# An antibody Fv against a SpoIIAA-like protein, one side chain at a time

Our target is a SpoIIAA-like protein from Cytophagales: MKNELKDQEGKVFFTLEYLQDKGIFYAAWFGSYLSVEQVKQGALLFLDEIASHSTSKLMNDNRQLEGVWDEANEWLATEWMPAVIVRGLKKFAHIYSPDLYARLSAEFMQDNSQQFPEGFDLRLFDNQEDAEKWLLSED

Our starting binder is an antibody Fv, with these heavy-chain and light-chain variable domains: VH: QITLKESGPTLVKPTQTLTLTCTVSGFSLTKYNVNWIRQPPGKALEWLGVIFRDDDKKYNAAFMSRLTITKDNSKNQVVLTMNNMDPVDTATYYCARLSLNEKGFGLDYWGQGTLVTVSS VL: DIQMTQSPSSLSASVGDRVTITCKASQDIYTHLAWYQQKPGKAPKLLIYDASYRATGVPDRFSGSGYGTDFTFTISSLQPEDIATYFCQQLESLPFTFGQGTKLEIK

The site is mostly helical. On the target, L100, Y101, L104 and F108 offer hydrophobic surface, interspersed with charged R103, E107 and D111, while Y33, E66 and D99 lie in nearby loops. Numbering runs sequentially along each chain shown, rather than by an antibody scheme.

Every structure here comes from a model, and every effect on binding is predicted from those structures, not measured. We compare each design with the best one up to that point, which I call the reference.

## 1. Light-chain L91I

We begin in CDR-L3. The prediction is that L91I may render the binder more potent at binding the target than the starting reference. Leucine contributes a backbone hydrogen bond to target Y101. Isoleucine keeps that bond and also packs against the tyrosine, while light-chain H32 gains contact with target Y33. Isoleucine branches closer to the backbone, which plausibly puts its bulk where Y101 can use it. We carry L91I forward.

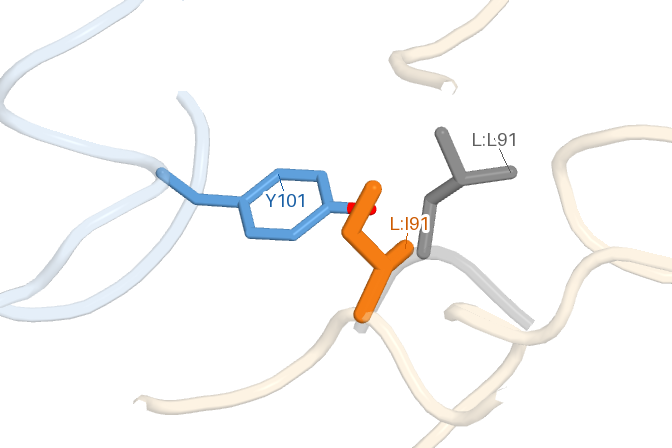
Light-chain L91I beside target Y101, with the old side chain in gray, the new one in orange and the target residue in blue. In every panel, a dashed line is a polar contact in that particular model; the text goes by what most predictions agree on, which may be fewer bonds.

## 2. Heavy-chain K31W

The way I read the prediction, K31W in CDR-H1 is a large loss for binding. Lysine donates a hydrogen bond to target Q114. With tryptophan, the model settles on no reliable arrangement, so we have no new contacts to inspect. My inference is that a rigid, bulky ring suits this polar spot poorly. The reference keeps its lysine.

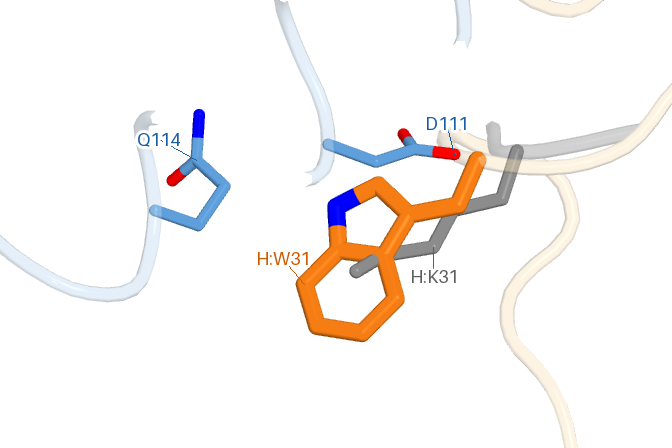
Heavy-chain K31W with target D111 and Q114.

## 3. Heavy-chain N33D

The predicted effect of N33D, also in CDR-H1, on binding is negative. Asparagine hydrogen-bonds to target E107, whereas the aspartate cannot be placed with confidence. The shapes are nearly identical, but aspartate lacks the donor group and would bring a negative charge toward a glutamate. That probably explains the cost, and we retain asparagine.

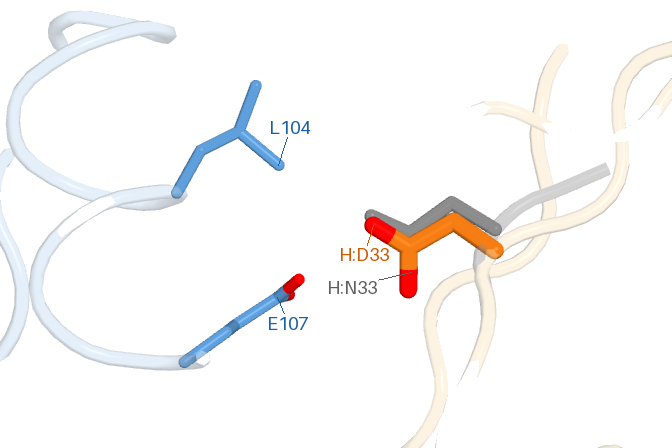
Heavy-chain N33D with target L104 and E107.

## 4. Heavy-chain F52Y

If you make F52Y in CDR-H2, predicted binding to the target goes down sharply. Phenylalanine rests against target L100 and R103. Tyrosine adds only a hydroxyl, yet its geometry comes out uncertain. Perhaps that hydroxyl has no room, or is shielded from water without finding a partner. Phenylalanine stays.

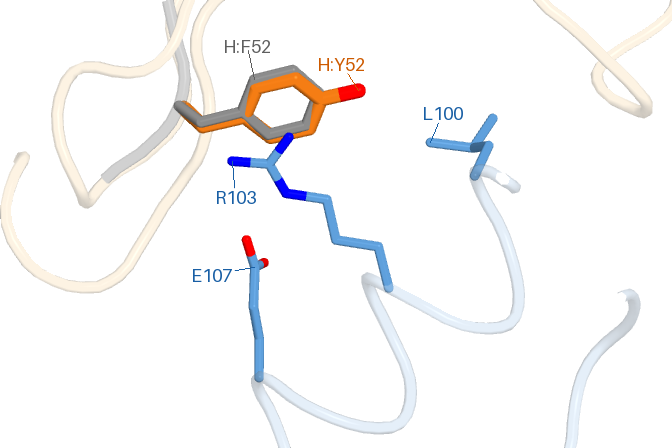
Heavy-chain F52Y with target L100, R103 and E107.

## 5. Light-chain I91T

Computed for I91T, back in CDR-L3: essentially unaltered binding to the target. Threonine preserves the backbone hydrogen bond to target Y101 and exchanges isoleucine's packing for a further hydrogen bond to that residue. Elsewhere, heavy-chain L100 picks up contact with target L104.

Tyrosine offers both a ring and a hydroxyl, so this may be an even trade. Threonine also shares the early branch that isoleucine has and leucine lacks. With no clear gain, we keep isoleucine.

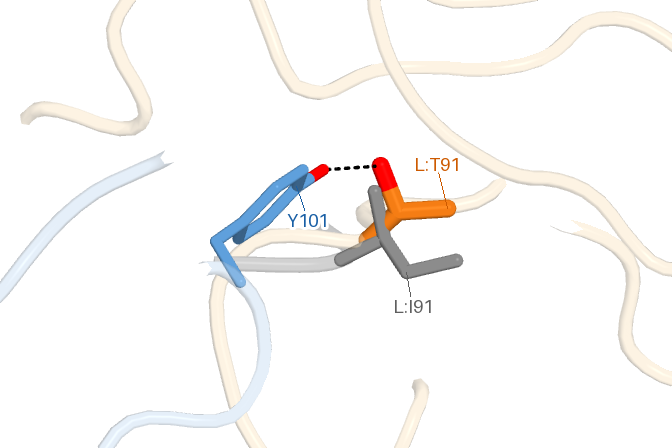
Light-chain I91T with target Y101.

## 6. Light-chain F96K

According to the model, F96K in CDR-L3 may render the binder far less potent at binding the target than the reference. Phenylalanine lies against target L100, and lysine yields no dependable structure. A leucine has nothing to offer a charged amine, so the likely problem is the cost of taking that charge out of water. We leave this replacement behind.

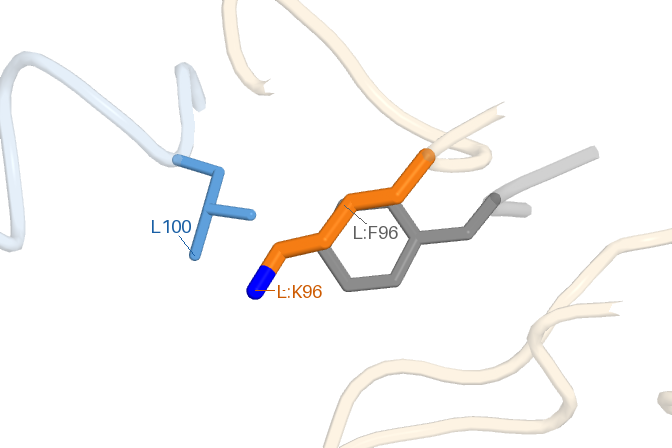
Light-chain F96K with target L100.

## 7. Heavy-chain D54S

As I see it, D54S in CDR-H2 is a major predicted loss for binding. Aspartate forms a salt bridge with target R103 and a hydrogen bond with target Y96. Where serine would sit is unresolved, but a neutral side chain cannot form that salt bridge, and a shorter one may not reach either partner. I suspect the missing charge matters, and aspartate remains in the reference.

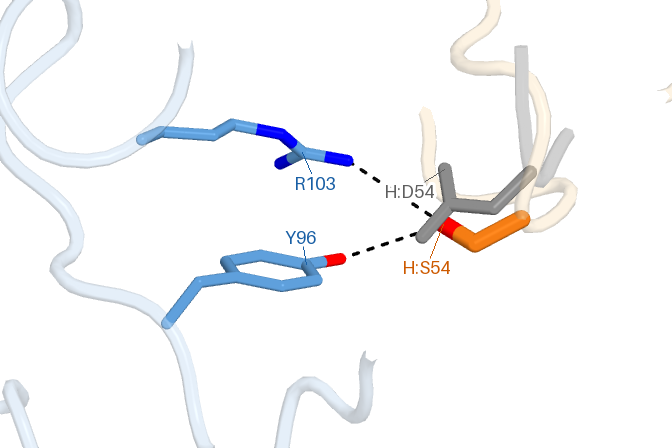
Heavy-chain D54S with target Y96 and R103.

## 8. Light-chain H32V

The computed effect of H32V, in CDR-L1, on binding is strongly negative. Histidine nestles against target Y33 and Y101. The valine design gives us no trustworthy contacts to compare. A reasonable guess is that these tyrosines favor a flat ring, whose surface a small, branched side chain cannot reproduce. We keep histidine.

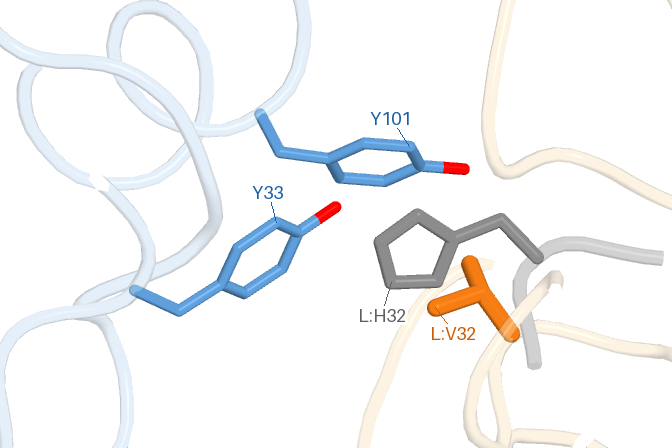
Light-chain H32V with target Y33 and Y101.

## 9. Heavy-chain K31Y

If you make K31Y in CDR-H1, binding to the target is expected to go down. Tyrosine could in principle take over lysine's hydrogen bond to target Q114, but the model is too unsure of its position to tell us. The penalty is milder than with tryptophan. Both put a neutral ring in place of a flexible, positive side chain near acidic target D111, which may be their shared weakness. The reference is unchanged.

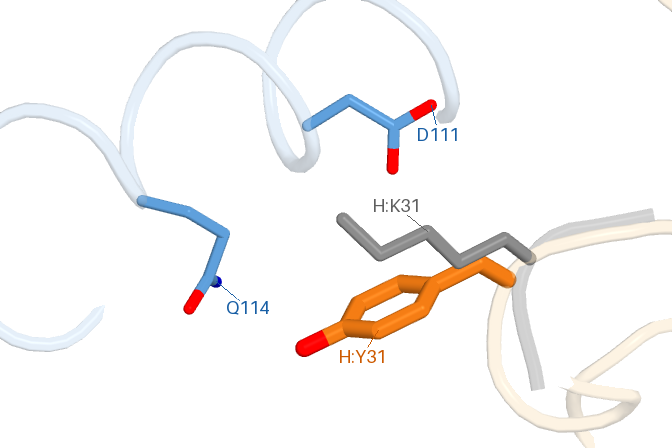
Heavy-chain K31Y with target D111 and Q114.

## 10. Heavy-chain R53Q

Computed for R53Q in CDR-H2: much weaker binding to the target. Consider how much this arginine does. It lies along target E107, hydrogen-bonds to that residue's backbone and to target Q110, and forms a salt bridge with target D111.

No convincing arrangement emerges for glutamine. It can make hydrogen bonds, but it is shorter and uncharged, and presumably cannot sustain the same network. Arginine stays.

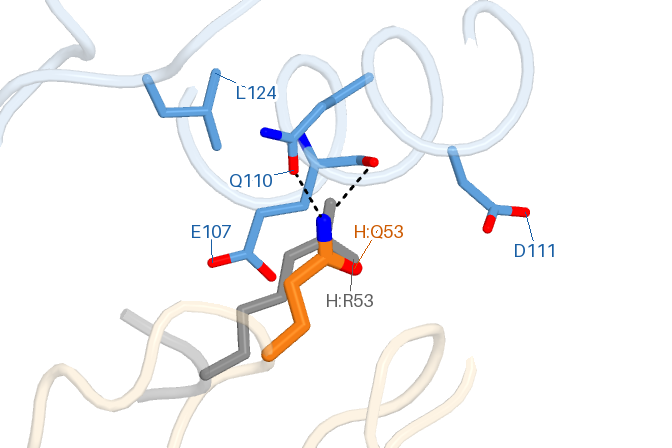
Heavy-chain R53Q with target E107, Q110, D111 and L124.

## 11. Light-chain E92K

The calculation suggests that E92K in CDR-L3 may render the binder more potent at binding the target than the reference. Glutamate hydrogen-bonds to target Y33, whereas lysine forms a salt bridge with target D99. Meanwhile, heavy-chain D54 loses its hydrogen bond to target Y96, and light-chain I91 stops packing against target Y101.

I infer that matching the charge of this acidic loop residue outweighs those losses. E92K joins L91I in the new reference.

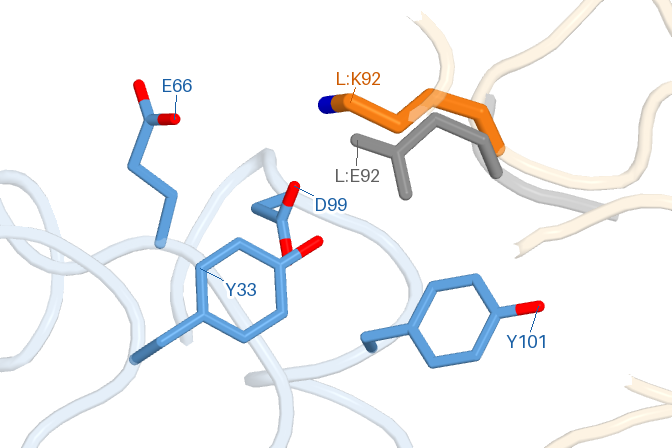
Light-chain E92K with target Y33, E66, D99 and Y101.

## 12. Light-chain H32R

To my eye, H32R in CDR-L1 is a large loss for modelled binding. In the current reference, histidine both hydrogen-bonds to target Y33 and packs against target Y33 and Y101. Arginine often pairs well with aromatic rings, yet here it finds no well-defined position. Taken together with valine, this suggests that the spot favors a compact ring over either a small branch or a long, charged chain. Histidine remains.

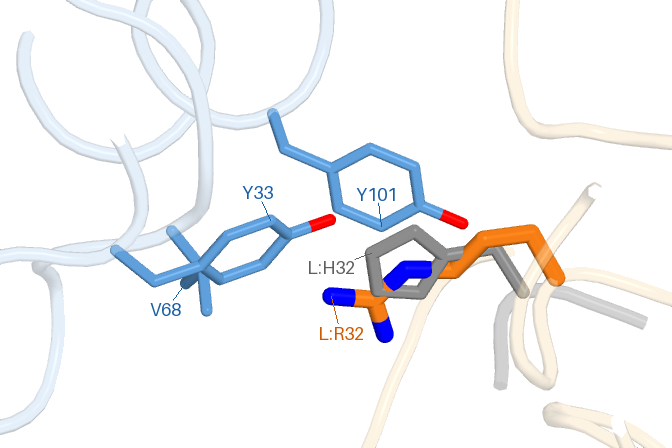
Light-chain H32R with target Y33, V68 and Y101.

## 13. Heavy-chain K31R

The predicted effect of K31R, in CDR-H1, on binding is about neutral. In this reference, lysine only grazes target D111 and Q114. Arginine packs against D111, but that contact brings no clear benefit. Set beside tryptophan and tyrosine, the result suggests that flexibility or positive charge matters more here than any particular bond. We stay with lysine.

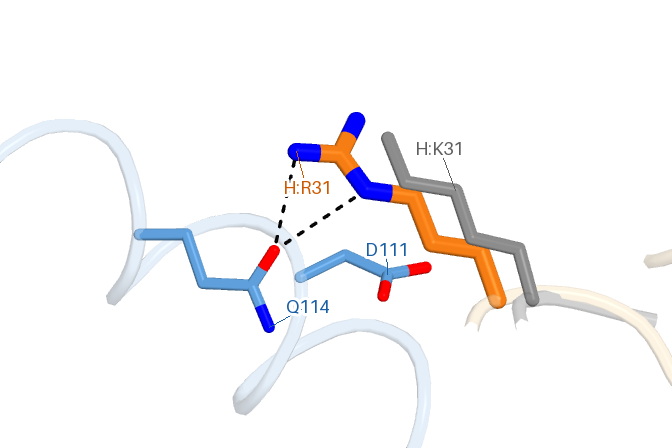
Heavy-chain K31R with target D111 and Q114.

## 14. Light-chain F96I

If you make F96I in CDR-L3, predicted binding to the target goes up substantially. Isoleucine packs against target L100, as phenylalanine does, and the contacts that change lie elsewhere. In CDR-H3, heavy-chain L100 leaves target D70 for target E107 and D111, and heavy-chain E102 comes to rest against target F108. Light-chain I91 loses its backbone hydrogen bond to target Y101.

A smaller side chain that, unlike lysine, remains hydrophobic may let the loops settle differently on the helix, although the contacts alone don't explain so large a gain. We carry F96I forward.

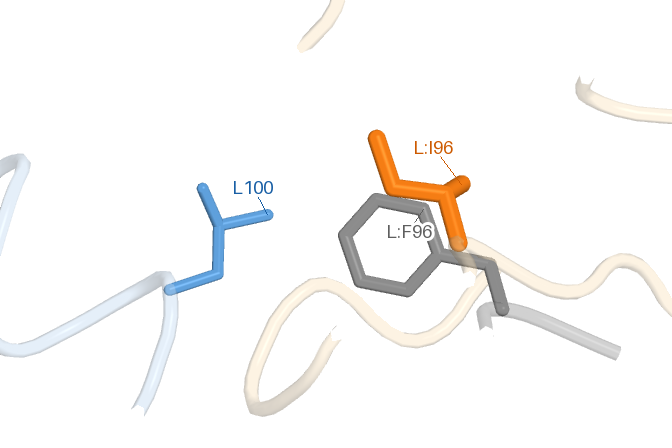
Light-chain F96I with target L100.

## What this target wants from a binder

The best design of the series combines light-chain L91I/E92K/F96I. Its predicted binding is far better than that of the start, and its interface is modelled with confidence.

Here is its sequence: VH: QITLKESGPTLVKPTQTLTLTCTVSGFSLTKYNVNWIRQPPGKALEWLGVIFRDDDKKYNAAFMSRLTITKDNSKNQVVLTMNNMDPVDTATYYCARLSLNEKGFGLDYWGQGTLVTVSS VL: DIQMTQSPSSLSASVGDRVTITCKASQDIYTHLAWYQQKPGKAPKLLIYDASYRATGVPDRFSGSGYGTDFTFTISSLQPEDIATYFCQQIKSLPITFGQGTKLEIK

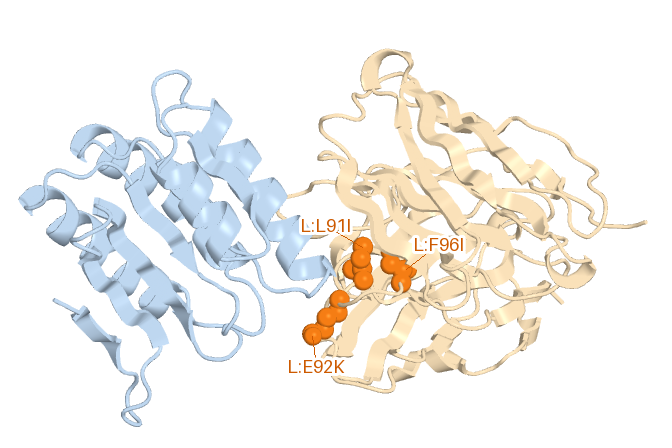
The whole final complex, with the target in pale blue, the binder in pale orange and the side chains of light-chain L91I/E92K/F96I as orange spheres.

On the heavy chain, the predictions favor preserving the partners of the helix's charged residues. That means a hydrogen-bond donor at 33 for target E107, arginine at 53 for target E107, Q110 and D111, and an acid at 54 for target R103. They also favor phenylalanine at 52 and a flexible, positive residue at the more peripheral 31. Heavy-chain D56 pairs with target R103 too, and heavy-chain F105 covers target Y101, L104, S105 and F108, but no design here tests those positions.

On the light chain, they favor histidine at 32 against target Y33 and Y101, isoleucine or threonine at 91 beside target Y101, and lysine at 92 facing target D99. Position 96 calls for a hydrophobic partner for target L100, with isoleucine preferred to phenylalanine.

Finally, the predictions advise against aromatic rings at heavy-chain 31, an acid at heavy-chain 33, an added hydroxyl at heavy-chain 52, and shorter, neutral residues at heavy-chain 53 or 54. On the light chain, they argue against trading the ring at 32 for valine or arginine, and against placing a positive charge at 96, where the target presents a leucine.